Tuning a nanobody against a Mycoplasma Sua5 family protein

The starting design is a 120-residue nanobody with no reliably predicted way of sitting on its target, a Sua5/YciO/YrdC/YwlC family protein from an unclassified Mycoplasma. None of these binders has been made or tested, so structures and binding effects alike are computed.

Target sequence, possibly a single domain: MNNDKYKDIIICSTDTVCGIGGPVNNETLELLYELKHRPKNKKIMILVGSLEQAQSFPQWNQKATDLAKEKWPGGVSVVINNQGFRMPNCPLLQAYLIANGPIYMSSANISGEAVLTLQEVSNVFPQVTNIYDFCTPSGKPSDIYNLDTGEVIIRNK

Starting nanobody: QLQLVESGGGLVQAGGSMRLSCAASGTTIILEAGWHRQAPGKQRELVARINEYKTVYDDSVKGRFTISRDNTKNTVYLQMNSLKVEDTAVYYCAAFVVILGPGLTVQRYWGQGTQVTVSS

Modelled complex:
Amino acid sequence: MNNDKYKDIIICSTDTVCGIGGPVNNETLELLYELKHRPKNKKIMILVGSLEQAQSFPQWNQKATDLAKEKWPGGVSVVINNQGFRMPNCPLLQAYLIANGPIYMSSANISGEAVLTLQEVSNVFPQVTNIYDFCTPSGKPSDIYNLDTGEVIIRNK
Amino acid sequence: QLQLVESGGGLVQAGGSMRLSCAASGTTIILEAGWHRQAPGKQRELVARINEYKTVYDDSVKGRFTISRDNTKNTVYLQMNSLKVEDTAVYYCAAFVVILGPGLTVQRYWGQGTQVTVSS
């Protein structure tokens, strides 16, 4: 019997910033939009533990593979067919993703404010009980390479 | 070669107390641990779980059961007080662990279970 609708939602550290996420499905998306008060027209990044996981997505193509081979793992997000992907440079998180599958992940930072610790993020989302400390965040957001538009946004410096 | 070894189960009278232990063998780090139980004819259900930041209890055991962990012994405990006949079940330890070695493995493991029988 399920008595916690947030049972599959996870809060964790990453190599960039701490975030909130969950399994790649529509139920998780709806919960994340609700929890973050995020507009539904803003896509949420997918974290993968391996290139093979990224390649399993229908949005993915060879241009994305070539870029990922050059840039991943690390603080680089690849946007292709209106979906962002990233392989974190965080070996424990990579192992988690390989074991449990890719996840949606949204940063827990408040724009323009100091980076939140994992404890602080867990306090913001008290309904989430899956809280994992995988690595020390750099505190800097990922660079964004948008293969749909050709735009590159450098933020990880 | 990771094993989760439960101990502490057995027969107890209603109103009594019992402490379950779960030890993880090998070179591991426990990210989260918990206890589930399964009564005959029922599905396995969460009893309690603990990670570095939070504890969670099923409503049926709040105030009677306490989960704790000893990281130096890689051991998780379930203290069960004010036991009821309805607590009769096989209790399973579960842990979400990092296996340290020449490569990281992160996985959830289950113990074999220990019987708890509460007599009236």

Residues are numbered sequentially along each chain, not by an antibody scheme. Each round changes the parent sequence, meaning the best design so far.

Round 1 examines F96L, in the nanobody's third binding loop, CDR3. Predicted binding is essentially unaffected. Neither the aromatic ring nor the smaller leucine yields a dependable pose, so there are no contacts to compare, and the parent sequence stays.

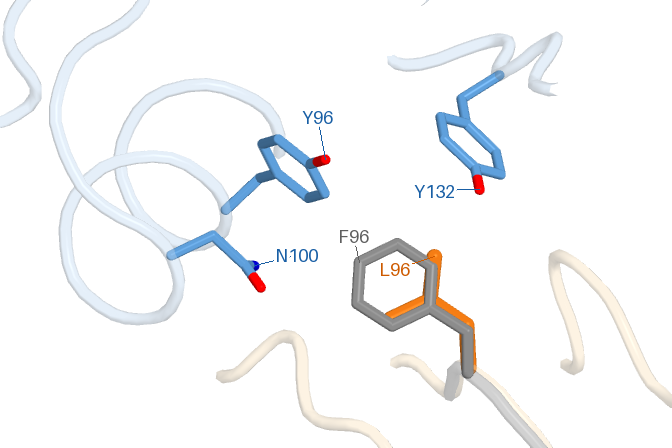
F96L near target Tyr96, Asn100 and Tyr132, with the old side chain gray, the new one orange and target residues blue. Dashes in these pictures mark polar contacts in a single prediction; some don't hold up in repeat predictions, and the text doesn't count them.

What D58L in CDR2 and L104I in CDR3 do together in round 2 is reduce predicted binding. One removes a negative charge and the other moves a side-chain branch. With the pose still uncertain, contacts cannot explain the loss, and both are dropped.

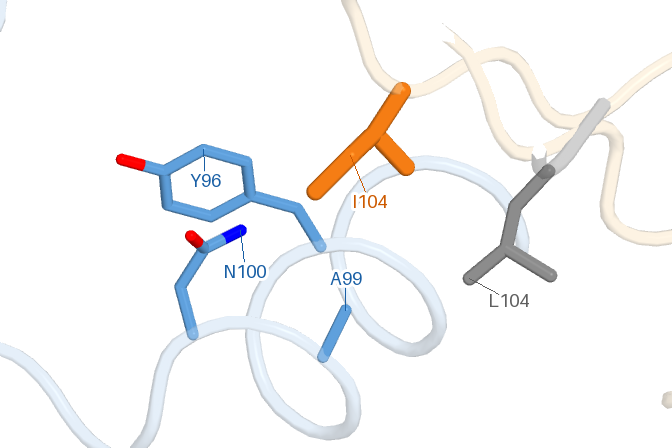
L104I with target Tyr96, Ala99 and Asn100, the old binder laid onto the new pose.

Round 3 brings Q107N in CDR3. Predicted outcome: a gain of affinity. The nanobody now adopts a credible pose, with its Asn107 grazing target Ala99 on a helix. Asparagine keeps glutamine's amide on a shorter stem and may fit more easily, though so light a contact hardly explains the gain. Q107N joins the parent sequence.

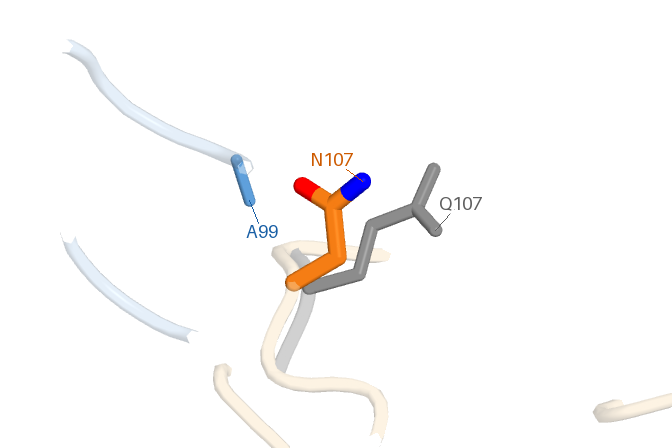
Q107N beside target Ala99.

Round 4 looks at Y53L in CDR2. Modelled binding is greatly diminished. The nanobody's Tyr53 rests against target Leu118, Gln119 and Ile131, and with leucine the pose becomes uncertain. Being hydrophobic is apparently not enough here, perhaps because leucine lacks the ring's breadth and reach.

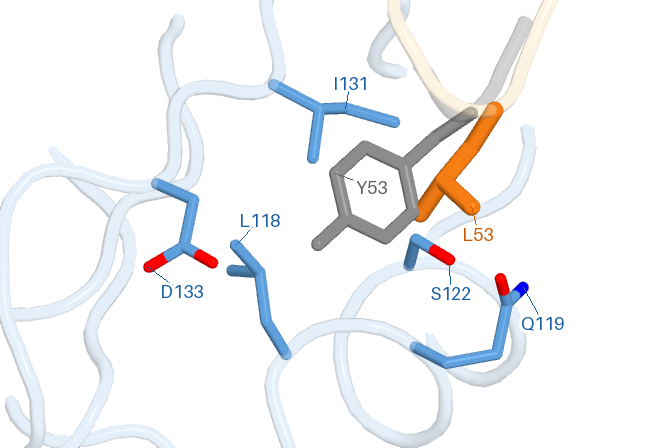
Y53L laid onto the parent pose, with target Leu118, Gln119, Ser122, Ile131 and Asp133.

What V106A does in round 5, basically, is weaken expected binding. Val106 in CDR3 nestles against target Ala95 and Tyr96, whereas the alanine variant has no clear placement. Trimming valine's branches probably leaves too little nonpolar surface against that helix.

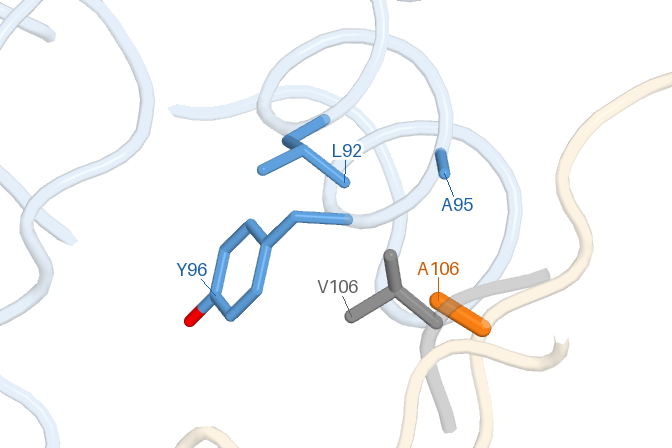
V106A with target Leu92, Ala95 and Tyr96.

Round 6 pairs Y53L with V56Y, both in CDR2. Predicted outcome: a large loss of affinity. In the parent, Tyr53 covers target Leu118, Gln119 and Ile131, while Val56 leans on target Thr129. The variant has no settled pose. Y53L already fares badly alone, so the bulkier residue at 56 cannot be judged separately.

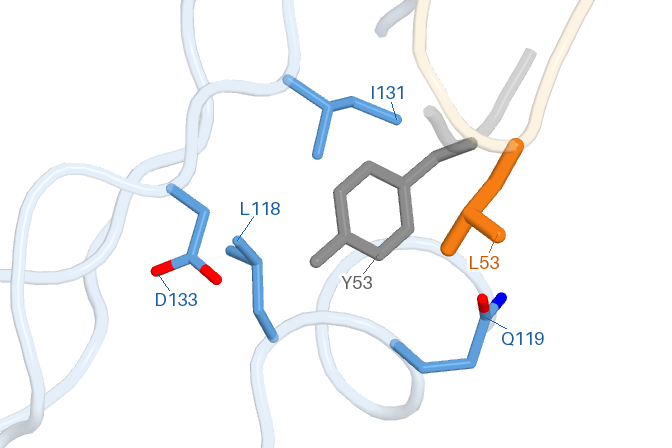
Y53L from the paired substitution, laid onto the parent pose near target Leu118, Gln119, Ile131 and Asp133.

Round 7 examines R49S in CDR2. Predicted binding falls sharply. The nanobody's Arg49 hydrogen-bonds to Thr129 and Asn130 in a target loop. Serine is polar too, but probably too short to reach these partners, and no trustworthy pose remains.

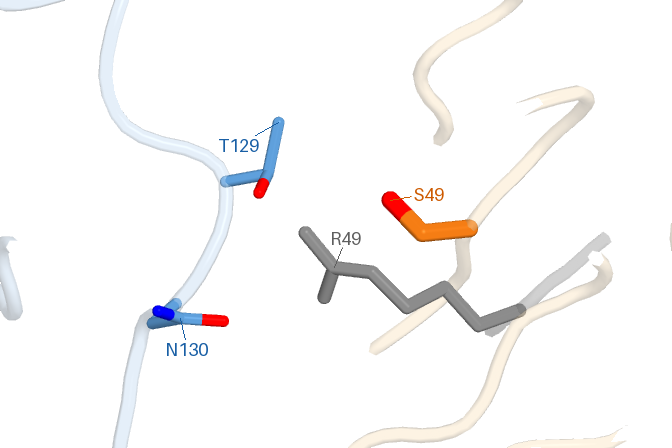
R49S with target Thr129 and Asn130.

What R49Q and F96Y do in round 8 is cut computed binding severely. The parent's Arg49 bonds to target Thr129 and Asn130, and its Phe96 lies against target Tyr96 and Tyr132. The variant cannot be placed reliably. Losing arginine's reach and charge, adding a hydroxyl to the ring, or both could be responsible.

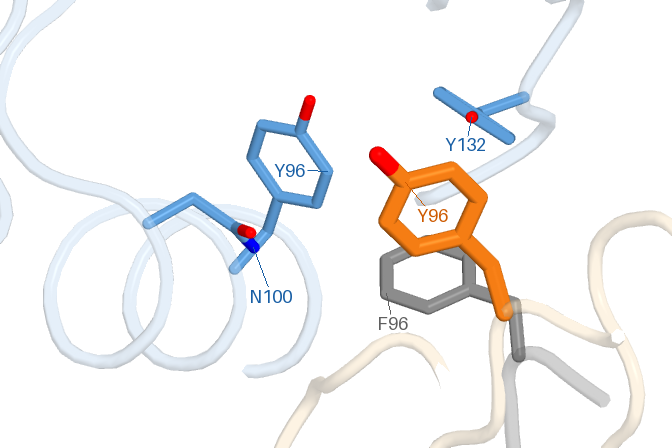
The nanobody's F96Y with target Tyr96, Asn100 and Tyr132.

Round 9 tries N107R. Predicted outcome: a steep loss of affinity. The light touch of the nanobody's Asn107 on target Ala99 gives way to an uncertain pose. A long, charged side chain may be awkward here, though that contact alone says little about why.

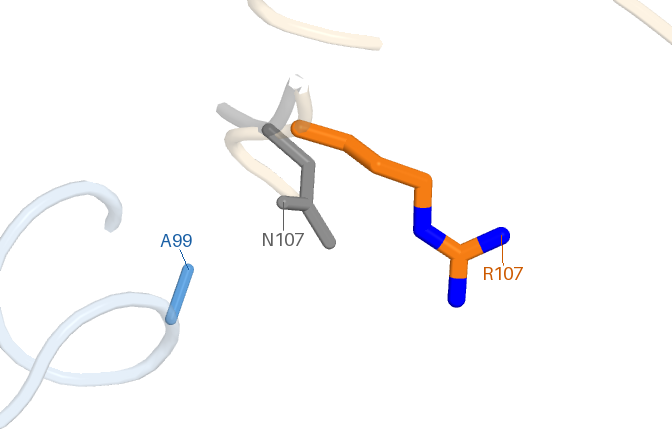
N107R beside target Ala99.

Round 10 considers Y53H. Expected binding is much diminished. Histidine keeps a ring where the nanobody's tyrosine meets target Leu118, Gln119 and Ile131, yet no convincing pose survives. Taken with the leucine result, this suggests the patch prefers a larger, less polar ring than histidine offers.

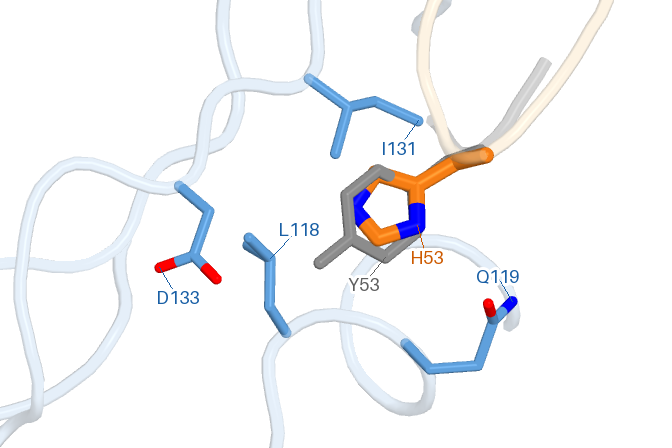
Y53H laid onto the parent pose, with target Leu118, Gln119, Ile131 and Asp133.

What K54R in CDR2 and N107R do in round 11 is leave predicted binding about where it was. The parent's Lys54 hydrogen-bonds to the backbone of target Pro126 and rests on Ile131. Arg54 instead bonds to the target backbone at Ser122, Phe125 and Val128 and lies against Thr129 and Ile131, while the nanobody's Arg107 makes no lasting contact.

Since N107R alone is so costly, K54R appears to compensate, plausibly because arginine's forked tip can reach several backbone carbonyls at once. The pair is not carried forward, and the parent sequence still holds only Q107N.

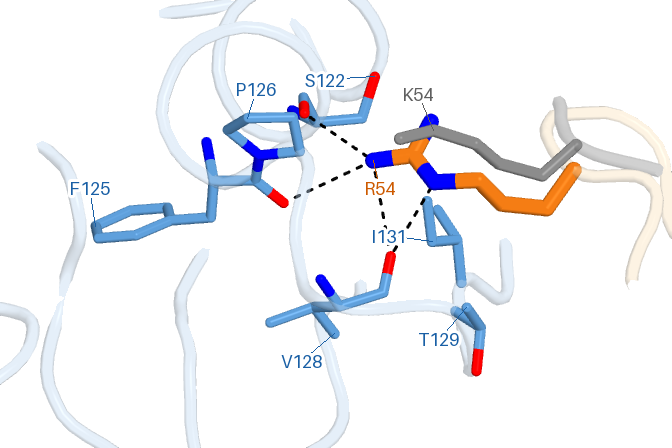
K54R with target Ser122, Phe125, Pro126, Val128, Thr129 and Ile131.

Round 12 examines N51V in CDR2. Modelled binding drops heavily. The nanobody's Asn51 hydrogen-bonds to the backbone of target Thr129. Valine's side chain cannot make such a bond, which may be why the pose becomes unreliable.

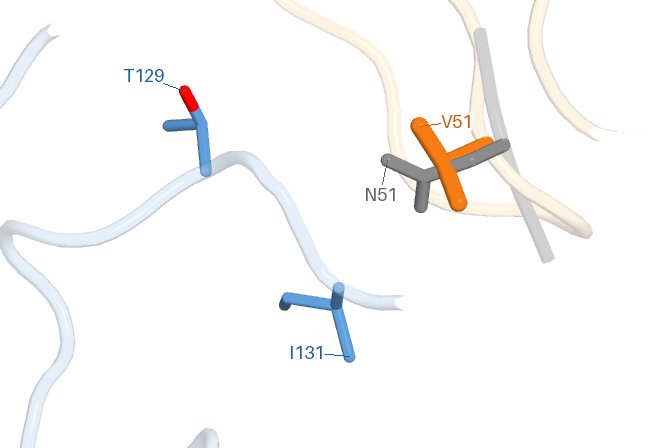
N51V laid onto the parent pose, with target Thr129 and Ile131.

What N51L does in round 13 is greatly reduce predicted binding. Leucine is closer to asparagine in shape, but it too offers no polar group to the backbone of target Thr129, and the pose is again unresolved. Together, the two variants point to the amide as the useful feature.

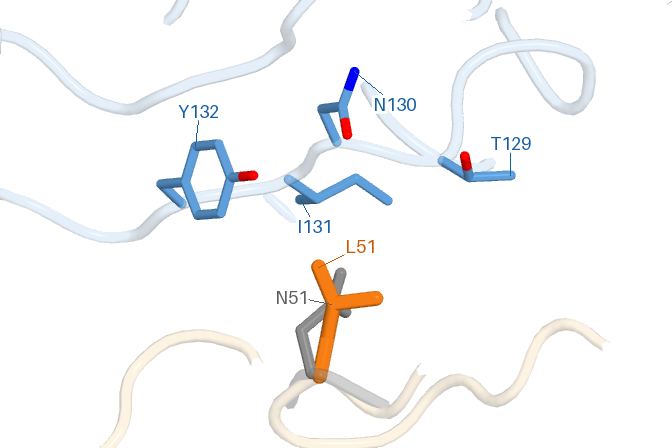
N51L laid onto the parent pose, with target Thr129, Asn130, Ile131 and Tyr132.

Round 14 brings E32D in CDR1. Predicted outcome: a gain of affinity. Both glutamate and aspartate sit against target Tyr132, so the contacts do not explain the difference. The shorter side chain may hold the same charge in place with less flexibility. E32D joins Q107N in the parent sequence.

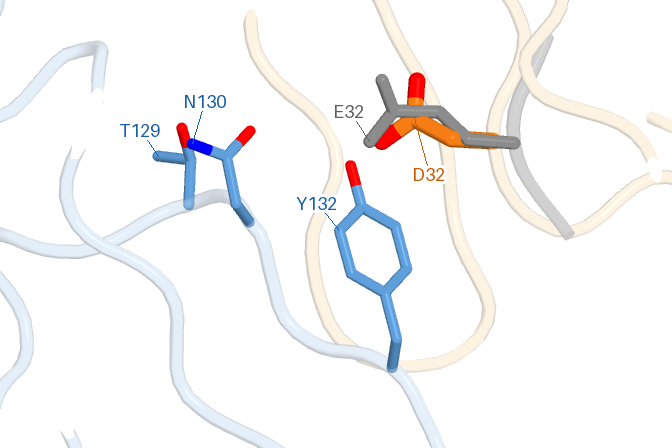
E32D with target Thr129, Asn130 and Tyr132.

Round 15 examines K54R together with F96L. Predicted binding is greatly enhanced. Arg54 again trades lysine's backbone bond at target Pro126 for bonds at Ser122, Phe125 and Val128, and it presses against target Ser122, Pro126, Thr129 and Ile131. The nanobody's Leu96 keeps phenylalanine's partners, target Tyr96 and Tyr132. Elsewhere in CDR3, Val106 gains contact with target Leu92, and Asn107 settles more firmly on target Ala99.

Arginine may secure the target loop while the smaller leucine lets CDR3 draw closer, but neither is tried alone on this parent, so the credit belongs to the pair. Both enter the parent sequence.

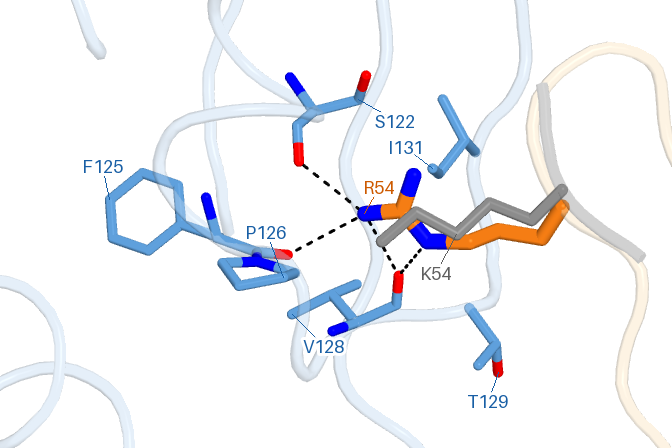
K54R among target Ser122, Phe125, Pro126, Val128, Thr129 and Ile131.

What V106R does in round 16 is sharply lower expected binding. The nanobody's Val106 fits against target Leu92, Ala95 and Tyr96, and arginine leaves no dependable pose. This largely nonpolar patch seems to need more than alanine supplies, yet to be a poor home for a long, charged side chain.

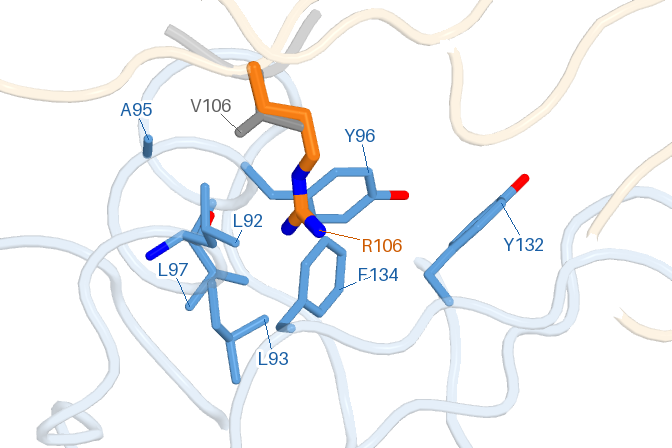
V106R laid onto the parent pose, with target residues including Leu92, Ala95 and Tyr96.

Round 17 combines L104I and N107D. Predicted outcome: little change in affinity. The parent's Leu104 touches target Pro91, Leu92 and Ala95, whereas isoleucine keeps only Leu92. The variant's Asp107, similar in size to asparagine, stays against target Ala99. The pair seems tolerated but is not adopted.

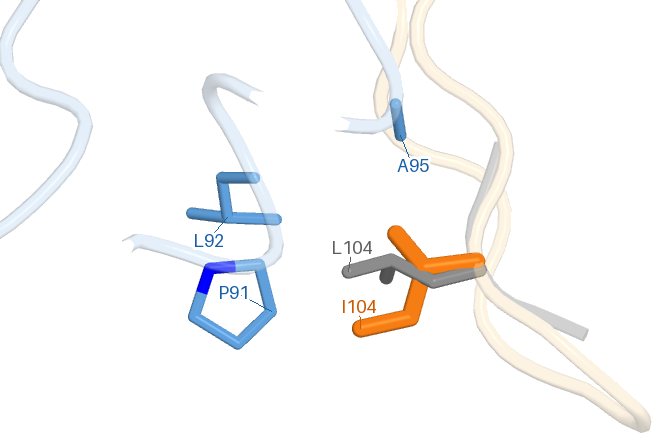
L104I with target Pro91, Leu92 and Ala95.

Round 18 looks at L31V in CDR1 together with R49N. Computed binding is strongly diminished. The nanobody's Leu31 skims target Tyr132 and Phe134, and valine brushes only Tyr132. Its Asn49 just reaches target Thr129, without arginine's hydrogen bonds to Thr129 and Asn130. The nanobody's Asp32 also loses a hydrogen bond to target Tyr132, although its Tyr53 gains one to target Asp133. Losing Arg49 is a likely cause, given round 7, but L31V may contribute. Neither is kept.

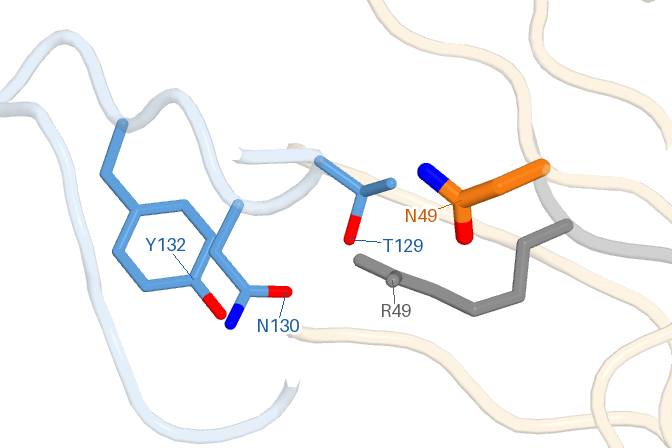
R49N with target Thr129, Asn130 and Tyr132.

The best design overall comes from round 15 and carries E32D, K54R, F96L and Q107N. It has a confidently modelled interface and is predicted to bind far better than the start.

Final nanobody: QLQLVESGGGLVQAGGSMRLSCAASGTTIILDAGWHRQAPGKQRELVARINEYRTVYDDSVKGRFTISRDNTKNTVYLQMNSLKVEDTAVYYCAALVVILGPGLTVNRYWGQGTQVTVSS

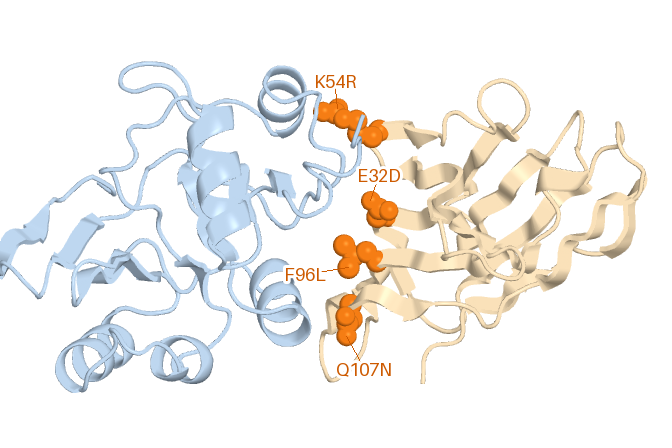
The whole final complex, with the target pale blue, the nanobody pale orange and side chains that differ from the start as orange spheres.

The predictions favor a binder whose CDR2 offers hydrogen bonds to the target loop around Thr129. On the nanobody, that means arginine at 49, an asparagine amide at 51 and arginine at 54 facing the target backbone. Tyr53 supplies a broad ring over target Leu118 and Ile131, and Val56 rests on target Thr129. From CDR1, the short, acidic Asp32 engages target Tyr132.

Along the target helix from Pro91 to Ala99, the favored design uses medium-sized nonpolar side chains from CDR3, namely Leu96, Val98, Leu104 and Val106, with a compact polar residue at 107. The predictions argue against shortening the nanobody's Arg49, making position 51 hydrophobic, replacing Tyr53 with leucine or histidine, putting alanine or arginine at 106, and placing arginine at 107 without compensation elsewhere.